# Exploring an antibody interface with excisionase

The target is excisionase: MNNIVLLVPNDWVSEKVLIAVTGLKPGTITRARKESWLLGREYLHISPDGNPKPSSECMYNRKAVDQWIEAQKKNQPGAKTA

The starting binder is an antibody Fv: VH: QVQLVQSGAEVKKPGASVKVSCKASGYDFALHFMHWVRQAPGQGLEWMGYINLPERSIKYNEKFKGKATMTSDTSASTAYMELSSLRSDDTAVYYCARISLEYMALYYWGQGTTVTVSS VL: DIVMTQSPSTLSASVGDRVTITCKASQSVFTYVAWYQQKPGKAPKLLISDASTLASGVPSRFSGSGSGTEFTLTISSLQPDDFATYFCQQDLSTVLTFGQGTKLEIK

Structure prediction before any mutation:
Amino acid sequence: MNNIVLLVPNDWVSEKVLIAVTGLKPGTITRARKESWLLGREYLHISPDGNPKPSSECMYNRKAVDQWIEAQKKNQPGAKTA
Amino acid sequence: QVQLVQSGAEVKKPGASVKVSCKASGYDFALHFMHWVRQAPGQGLEWMGYINLPERSIKYNEKFKGKATMTSDTSASTAYMELSSLRSDDTAVYYCARISLEYMALYYWGQGTTVTVSS
Amino acid sequence: DIVMTQSPSTLSASVGDRVTITCKASQSVFTYVAWYQQKPGKAPKLLISDASTLASGVPSRFSGSGSGTEFTLTISSLQPDDFATYFCQQDLSTVLTFGQGTKLEIK
């Protein structure tokens, strides 16, 4: 009996899972948090006590990150109009 | 409850500078972004940029790079925006605003600070 | 930058009318659109987030719809309190842009 099991990640994933499913490098993720991503949309801090601090571990919304990647099609080199 | 209280109205001459403050209360200031939005008289809203306090980074709208400087004082729970080399077309109401994580939109607004630049 | 184009720029209407304001994005912004109401001398007030989610305390006569490049704000039965200026806003990129505004005036 041949079964295919589709693994569907949660919407919010760890950095390691985000890297695995998107191919983004850790340095890119760090810069994106600083320059592009919004707290609450692409990432959140989490803490076991429910009171995260800026140093707390991040979780990432893989669908929002995919949308951020897709949106860059319009900004590729040479896409500007004169 | 979240409150953003801005400094009072300013009248300046061309070439001067002005520093607008936005004092936050009712939440942990260091855990959220602070946005700045301007509105010239009779005009629409223009986003100027934000301070990403958790990541200690700043994003400016390109239109305002060189004109606006955003800073903060975490111990005072206060964000600042300084406008330099003022011109008459810098006359506007300047708002600080914060995104609500529930709505992912600018839900909390300061009352606005009117800056008037006239010779 | 993503340009948000509102229409109409000015809309005259009577109490009880159904009004629709549209906003077009220069590229897909998915559902990352908010709508704001602003009265003279006041800060903007959030009405709608994520294209269609009503903010707390906003009357149910307000509704939003759309995805991709075209979005609408609808007021099903206009009330006196609704005469104001309305703005759409996208936040897909970290460069947030507002539409130019729609002034809703008493006819």
């Amino acid at each position: 009996m041949n079964n295919i099991v589709l693994l569907v990640p949660n919407d919010w994933v760890s950095e390691k899972v985000l890297i695995a499913v998107t191919g983004l490098k850790p340095g890119t993720i760090t810069r994106a948090r600083k320059e592009s991503w919004l707290l609450g949309r692409e990432y959140l801090h989490i803490s076991p006590d429910g009171n995260p601090k800026p140093s707390s571990e991040c979780m990432y919304n893989r669908k929002a990150v995919d949308q951020w990647i897709e949106a860059q099609k319009k900004n590729q080199p040479g896409a500007k109009t004169a | 409850q979240v409150q953003l209280v801005q400094s009072g109205a300013e009248v300046k001459k061309p070439g001067a500078s002005v520093k607008v403050s936005c004092k936050a209360s009712g939440y942990d200031f260091a855990l959220h972004f602070m946005h700045w939005v301007r509105q010239a008289p009779g005009q629409g809203l223009e986003w100027m940029g934000y301070i990403n306090l958790p990541e200690r980074s700043i994003k400016y709208n390109e239109k305002f790079k060189g004109k606006a400087t955003m800073t903060s004082d975490t111990s005072a729970s206060t964000a600042y925006m300084e406008l330099s080399s003022l011109r008459s077309d810098d006359t506007a109401v300047y708002y600080c605003a914060r995104i609500s994580l529930e709505y992912m939109a600018l839900y909390y607004w300061g009352q606005g600070t009117t800056v008037t630049v006239s010779s | 930058d993503i340009v948000m184009t509102q229409s109409p720029s000015t809309l005259s209407a009577s109490v009880g009318d159904r009004v629709t304001i549209t906003c077009k994005a220069s590229q897909s912004v998915f559902t990352y659109v908010a709508w704001y109401q602003q009265k003279p001398g006041k800060a903007p007030k959030l009405l709608i987030s994520d294209a269609s989610t009503l903010a707390s305390g906003v009357p149910s006569r307000f509704s939003g719809s759309g995805s991709g490049t075209e979005f609408t704000l609808t007021i099903s039965s206009l009330q006196p309190d609704d005469f104001a200026t309305y703005f759409c806003q996208q936040d897909l990129s970290t460069v947030l842009t507002f539409g130019q505004g729609t002034k809703l005036e008493i006819k």

Binder residues are marked HC (heavy chain) or LC (light chain) and numbered sequentially along each chain, not by an antibody convention. Every structure and effect described here comes from computation rather than measurement.

The site centers on target residues R33 to R41, where a helix gives way to a loop and the hydrophobic L38 and L39 lie between charged side chains. The heavy chain covers much of this stretch and reaches target K53 and P54. The light chain meets target S36 and R41, along with a helix carrying Q67, E70 and A71.

Each round is compared with the working design, the best so far, which is initially the starting Fv.

## Round 1: HC Y50->F / LC Y32->G

What happens when one tyrosine loses its hydroxyl and another its whole side chain?

Result: The pair ranks worse. HC Y50 only grazes target K34 through L38, whereas LC Y32, in CDR-L1, rests against target R41 and hydrogen-bonds to Q67. Glycine can do neither side-chain job, making it the likelier cause, though the variant cannot be placed reliably.

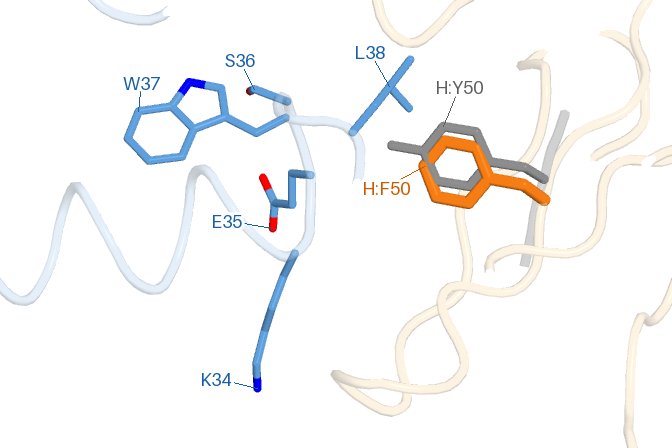
HC Y50->F beside target K34 through L38, with the old side chain gray, the new one orange and target residues blue. The close-ups each come from a single predicted structure, whose polar contacts are dashed; the text goes by what most predictions agree on, which may be fewer bonds.

## Round 2: HC A30->Y / HC M104->Y

How do tyrosines fare in CDR-H1 and CDR-H3?

Result: They are predicted to be deleterious. HC A30 just reaches target P54, while HC M104 lies along target L38, G40 and R41. A rigid ring may follow that loop less well than flexible methionine, but the new contacts are uncertain.

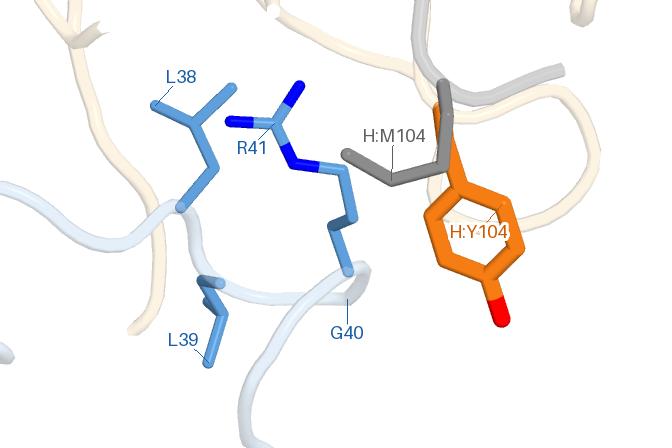
HC M104->Y with target L38, L39, G40 and R41.

## Round 3: HC L31->M / HC N52->I

What follows from methionine in CDR-H1 and isoleucine in CDR-H2?

Result: The variant comes out behind in the prediction, with no dependable pose. HC L31 normally contacts target K53 and P54, and HC N52 hydrogen-bonds to the backbone of target R33. Isoleucine's side chain cannot form that bond, which may contribute.

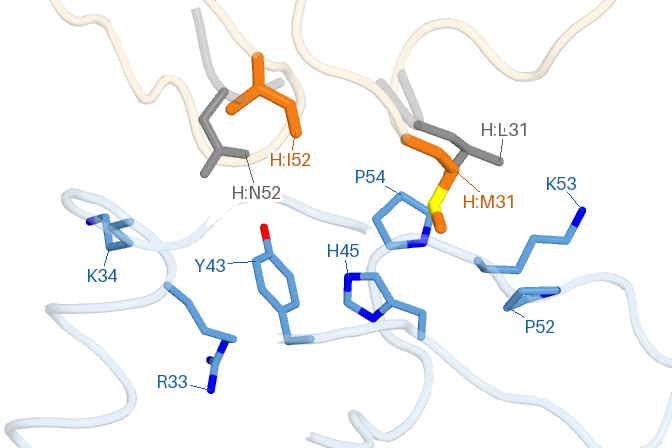
HC L31->M / HC N52->I with target R33, K34, K53 and P54.

## Round 4: LC Y32->I / LC T94->I

How does the light chain respond to two isoleucines?

Result: This version ranks worse, and its geometry is unresolved. LC T94, in CDR-L3, sits against target S36, while LC Y32 spans target R41 and Q67. Both substitutions remove a hydroxyl near polar partners, a plausible mismatch.

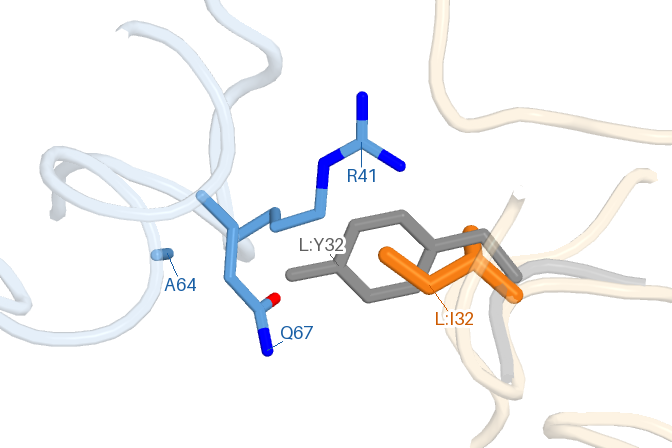
LC Y32->I, overlaid on the earlier design's pose, with target R41, A64 and Q67.

## Round 5: HC L101->F / LC Y32->F

What does phenylalanine do in place of leucine and tyrosine?

Result: The prediction puts the pair behind, without a trustworthy arrangement. LC F32 keeps a ring but lacks the hydroxyl for bonding to target Q67. HC F101 adds bulk where the CDR-H3 leucine meets target L39. Either could be responsible.

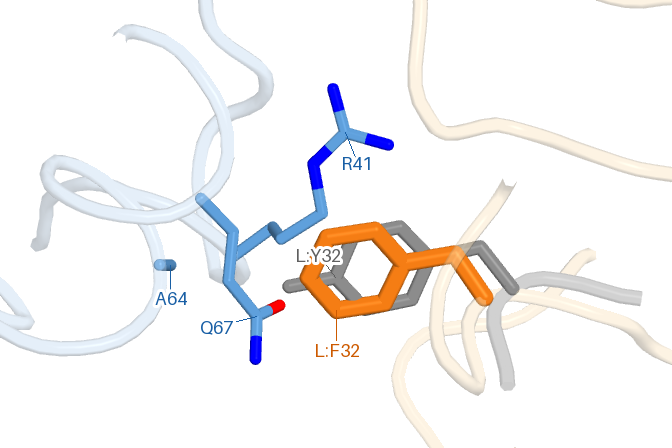
LC Y32->F with target R41, A64 and Q67.

## Round 6: HC E55->I / LC L92->H

What if an acid turns hydrophobic and a leucine turns polar?

Result: The combination is predicted to be deleterious. HC E55, in CDR-H2, lies against target R33 and K34 and forms a salt bridge with R33; LC L92 covers target A71. No clear pose emerges, but isoleucine cannot pair with a charge, and histidine may suit alanine's methyl group less well.

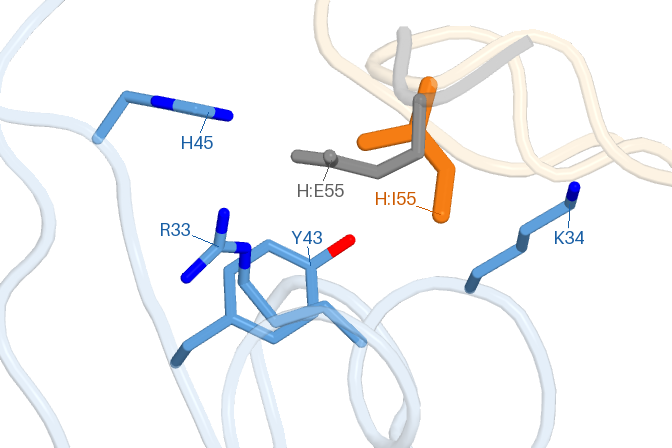
HC E55->I with target R33, K34, Y43 and H45.

## Round 7: HC L31->G / HC E55->D

What comes of removing one side chain and shortening another?

Result: The design ranks worse and cannot be confidently positioned. Glycine gives up the side chain that meets target K53 and P54. Aspartate keeps its charge but, being one carbon shorter, may struggle to reach target R33.

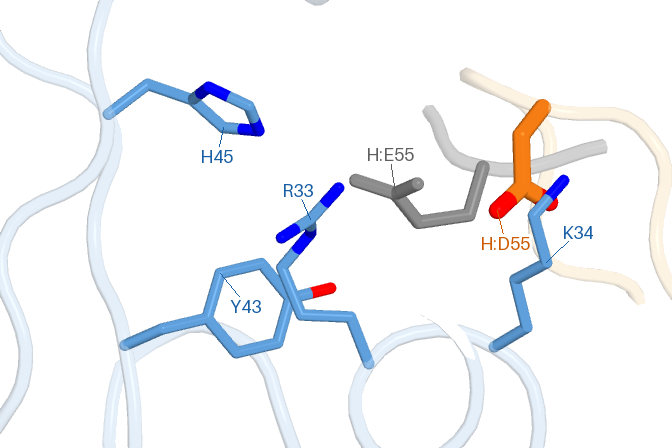
HC E55->D, overlaid on the earlier design's pose, with target R33 and K34.

## Round 8: LC D91->S / LC V95->I

How does CDR-L3 fare with one less charge and a larger hydrophobic residue?

Result: The change is predicted to be neutral and is not kept. LC S91 loses the aspartate's salt bridge to target R41, yet its backbone still hydrogen-bonds to that residue. LC position 95 has no consistent contact before or after. This salt bridge therefore appears dispensable here.

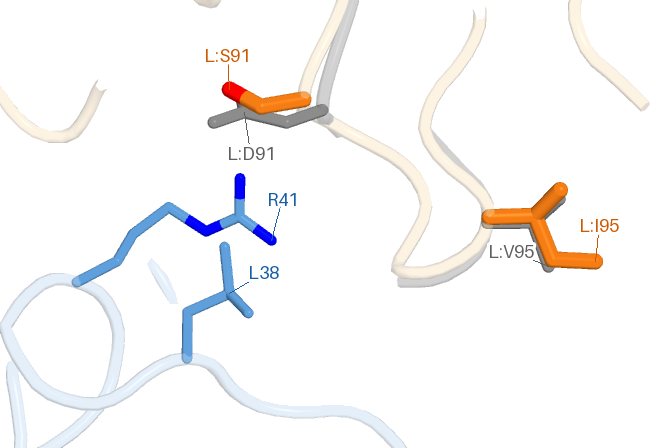
LC D91->S / LC V95->I with target L38 and R41.

## Round 9: HC L31->E / HC K59->N

What happens when the heavy chain gains an acid and loses a base?

Result: It comes out behind in the prediction. HC E31 could in principle pair with target K53, but no reliable structure supports that. Losing leucine's hydrophobic contact with target P54 may matter, as may losing HC K59's faint touch on target E35.

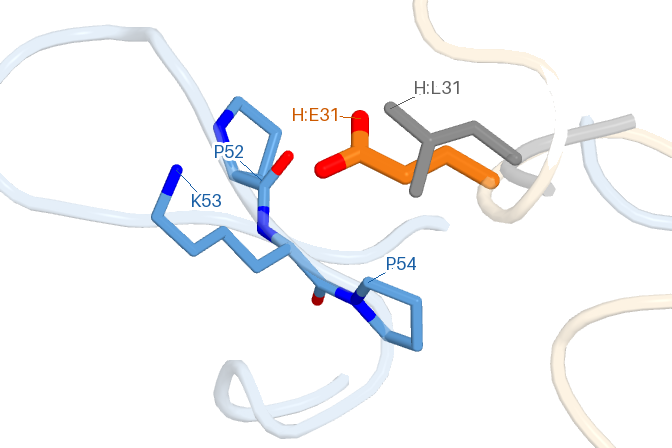
HC L31->E with target P52, K53 and P54.

## Round 10: HC F33->M / LC T94->H

What if CDR-H1 gives up a ring and CDR-L3 gains one?

Result: The variant ranks about level, so the working design stays. HC F33 contacts target L38 and L39, while methionine keeps only L38. LC H94 merely brushes target S36, where threonine sat snugly. These thinner contacts seem tolerable.

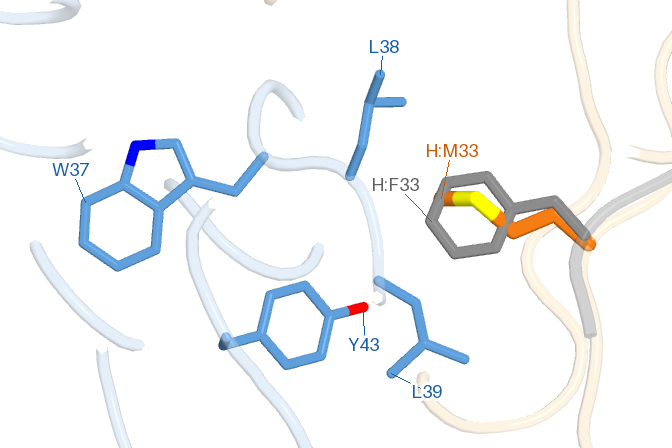
HC F33->M with target W37, L38, L39 and Y43.

## Round 11: HC F33->R / HC K59->T

What is the effect of moving a positive charge from CDR-H2 to CDR-H1?

Result: The predicted effect is deleterious, and the pose is uncertain. Arginine brings charge to a position facing target L38 and L39. Given the level outcome with methionine, a need for hydrophobic character is plausible, although HC K59 is also lost near target E35.

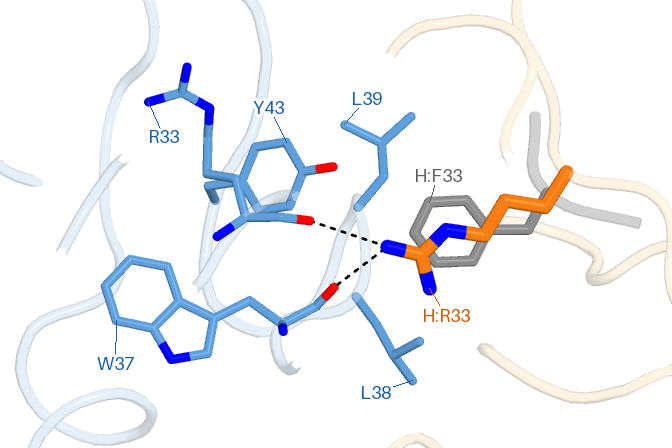
HC F33->R with target R33, L38, L39 and Y43.

## Round 12: HC E55->D / LC F30->R

How does the shorter acid fare alongside an arginine in CDR-L1?

Result: Together they rank worse. LC F30 lies against target Q67 and E70. Arginine might attract that glutamate, but no credible pose shows it doing so. The missing ring or the shorter reach toward target R33 could explain the decline.

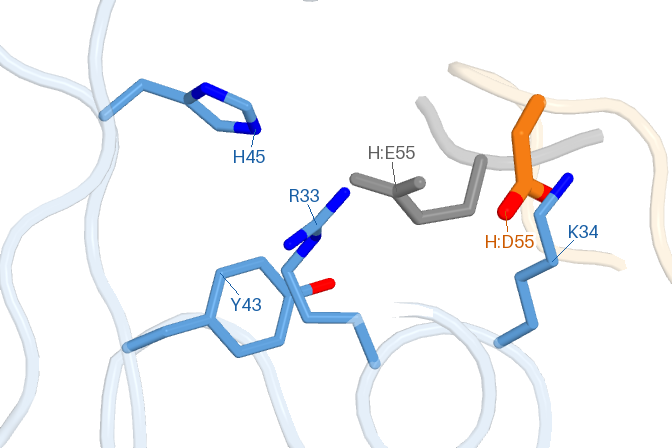
HC E55->D, overlaid on the earlier design's pose, with target R33, K34, Y43 and H45.

## Round 13: HC L31->F / HC E55->D

And if that aspartate accompanies a larger CDR-H1 residue?

Result: This pairing also falls behind in the prediction, its contacts unresolved. Phenylalanine may fit target K53 and P54 less well than leucine. All three variants with HC D55 rank worse, which casts suspicion on it without isolating it.

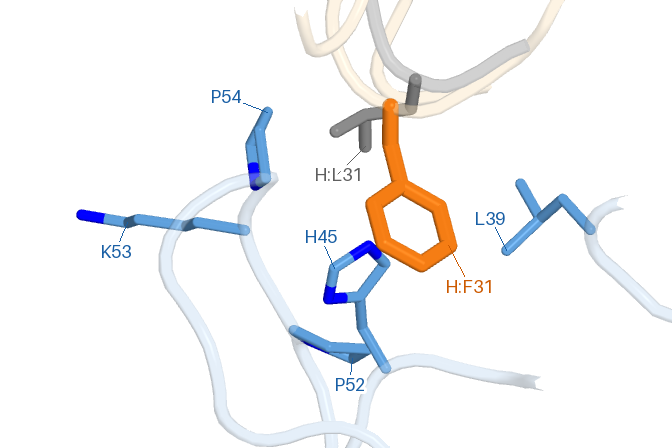
HC L31->F with target L39, H45, K53 and P54.

## Round 14: HC S100->D / LC L96->F

What comes of changing two residues that have no consistent target contact?

Result: The pair is predicted to be beneficial and enters the working design. LC F96, in CDR-L3, now reaches target L38, while HC D100, in CDR-H3, still makes no lasting contact. Better burial of the target leucine is a reasonable explanation, though the aspartate could help indirectly.

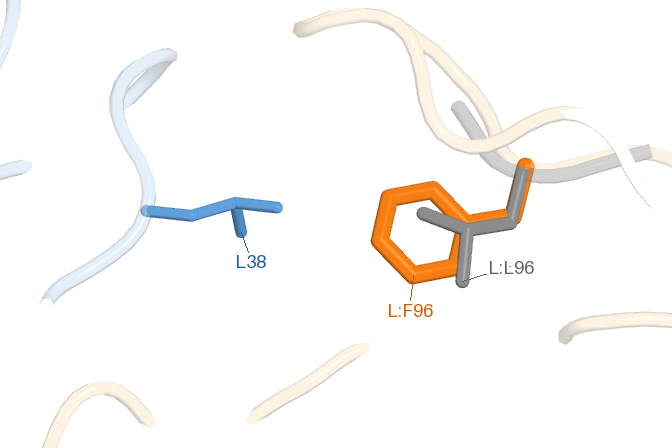
LC L96->F with target L38.

## Round 15: HC L101->S / LC Y32->D

How do small polar residues fare in place of leucine and tyrosine?

Result: They rank far worse, leaving no dependable pose. In the working design, HC L101 only skims target L39 and G40, whereas LC Y32 still engages target R41 and Q67. A negative charge near the arginine apparently does not make up for the two lost side chains.

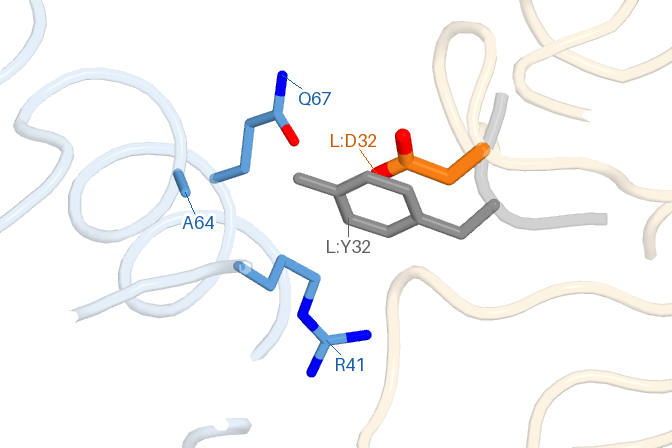
LC Y32->D with target R41, A64 and Q67.

## Round 16: HC L53->N / LC T94->G

What do asparagine in CDR-H2 and glycine in CDR-L3 bring?

Result: The variant comes out ahead in the prediction and becomes the working design. LC T94 has no steady contact by this stage, but LC G94 forms a backbone-to-backbone hydrogen bond with target S36. Glycine's flexibility may allow a closer approach than threonine, isoleucine or histidine does.

Elsewhere, HC K59 settles against target E35 and hydrogen-bonds to its backbone, and HC L101 regains target L39. HC position 53 has no consistent contact either way, but its share of the gain cannot be separated.

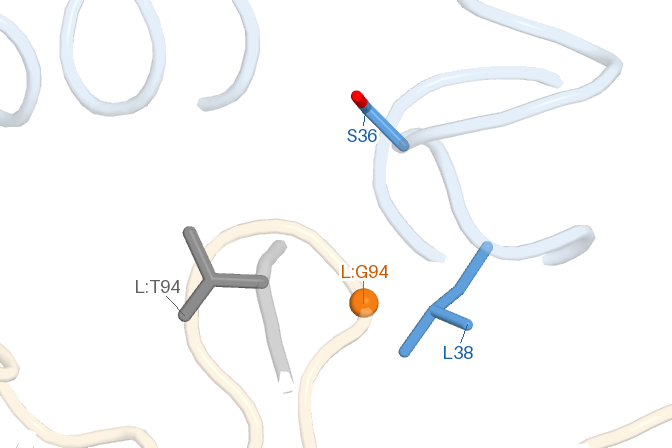
LC T94->G with target S36 and L38.

## Round 17: LC F30->L / LC L92->Y

What if aromatic bulk shifts from CDR-L1 to CDR-L3?

Result: The shift is predicted to be deleterious. LC L30 keeps target Q67 but loses E70, while LC Y92 still covers target A71. LC Y32's bond to target Q67 disappears, as does the packing of HC K59 against target E35 and HC M104 against target L39. A new contact between HC Y50 and target L38 seems insufficient compensation.

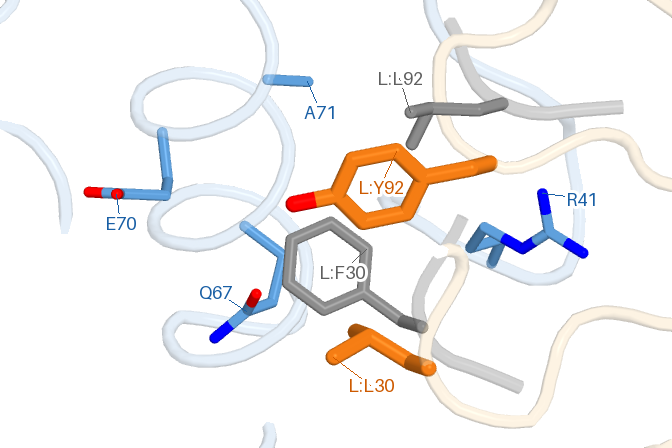
LC F30->L / LC L92->Y with target R41, Q67, E70 and A71.

## Round 18: LC Y32->T / LC L92->D

How do threonine and aspartate fare opposite the target helix?

Result: They come out far behind in the prediction. LC T32 holds neither target R41 nor Q67, and LC D92 trades target A71 for a glancing contact with K74. HC L101 and HC M104 lose their packing against target L39, and HC K59 against target E35. Although HC Y50 gains target L38 and HC N52 bonds to target Y43, the pattern suggests that the original light-chain pair helps seat the whole Fv.

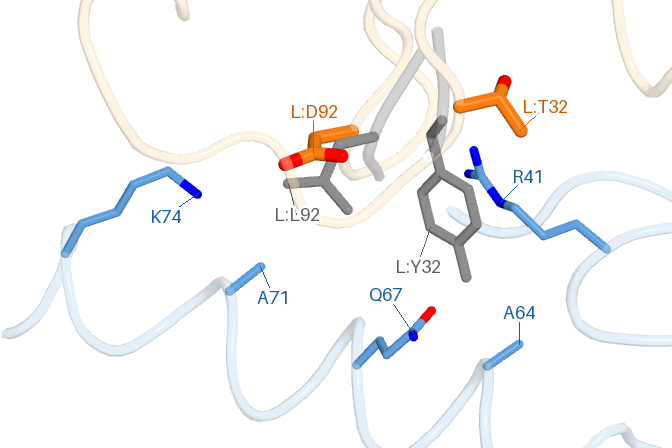
LC Y32->T / LC L92->D with target R41, Q67, A71 and K74.

## The final design

The best design is that of round 16, carrying HC L53->N / HC S100->D / LC T94->G / LC L96->F. It ranks far better than the start, and its interface is predicted with moderate confidence.

Its sequence is: VH: QVQLVQSGAEVKKPGASVKVSCKASGYDFALHFMHWVRQAPGQGLEWMGYINNPERSIKYNEKFKGKATMTSDTSASTAYMELSSLRSDDTAVYYCARIDLEYMALYYWGQGTTVTVSS VL: DIVMTQSPSTLSASVGDRVTITCKASQSVFTYVAWYQQKPGKAPKLLISDASTLASGVPSRFSGSGSGTEFTLTISSLQPDDFATYFCQQDLSGVFTFGQGTKLEIK

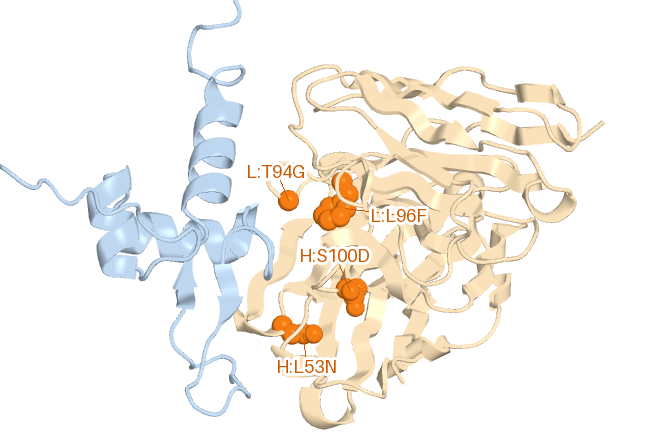
The final complex, with the target pale blue, the binder pale orange and side chains that differ from the start as orange spheres.

## What this target wants from a binder

Because every substitution comes paired, preferences at single positions are inferences. The predictions favor hydrophobic cover for target L38 and L39, supplied by HC F33, HC L101, HC M104 and LC F96. Beside that patch, they favor tyrosine at LC 32 for target R41 and Q67, phenylalanine at LC 30 for target Q67 and E70, and leucines at LC 92 for target A71 and HC 31 for target K53 and P54.

Along target R33 to S36, they favor the full-length acid HC E55, side chains that hydrogen-bond to the target backbone (HC N52, HC S57 and HC K59), and glycine at LC 94 for a main-chain bond.

The predictions argue against replacing LC Y32, shortening or neutralizing HC E55, and putting charges at the hydrophobic contact positions, even with an opposite charge nearby. They tolerate methionine at HC 33, and serine at LC 91 with its backbone bond to target R41 intact.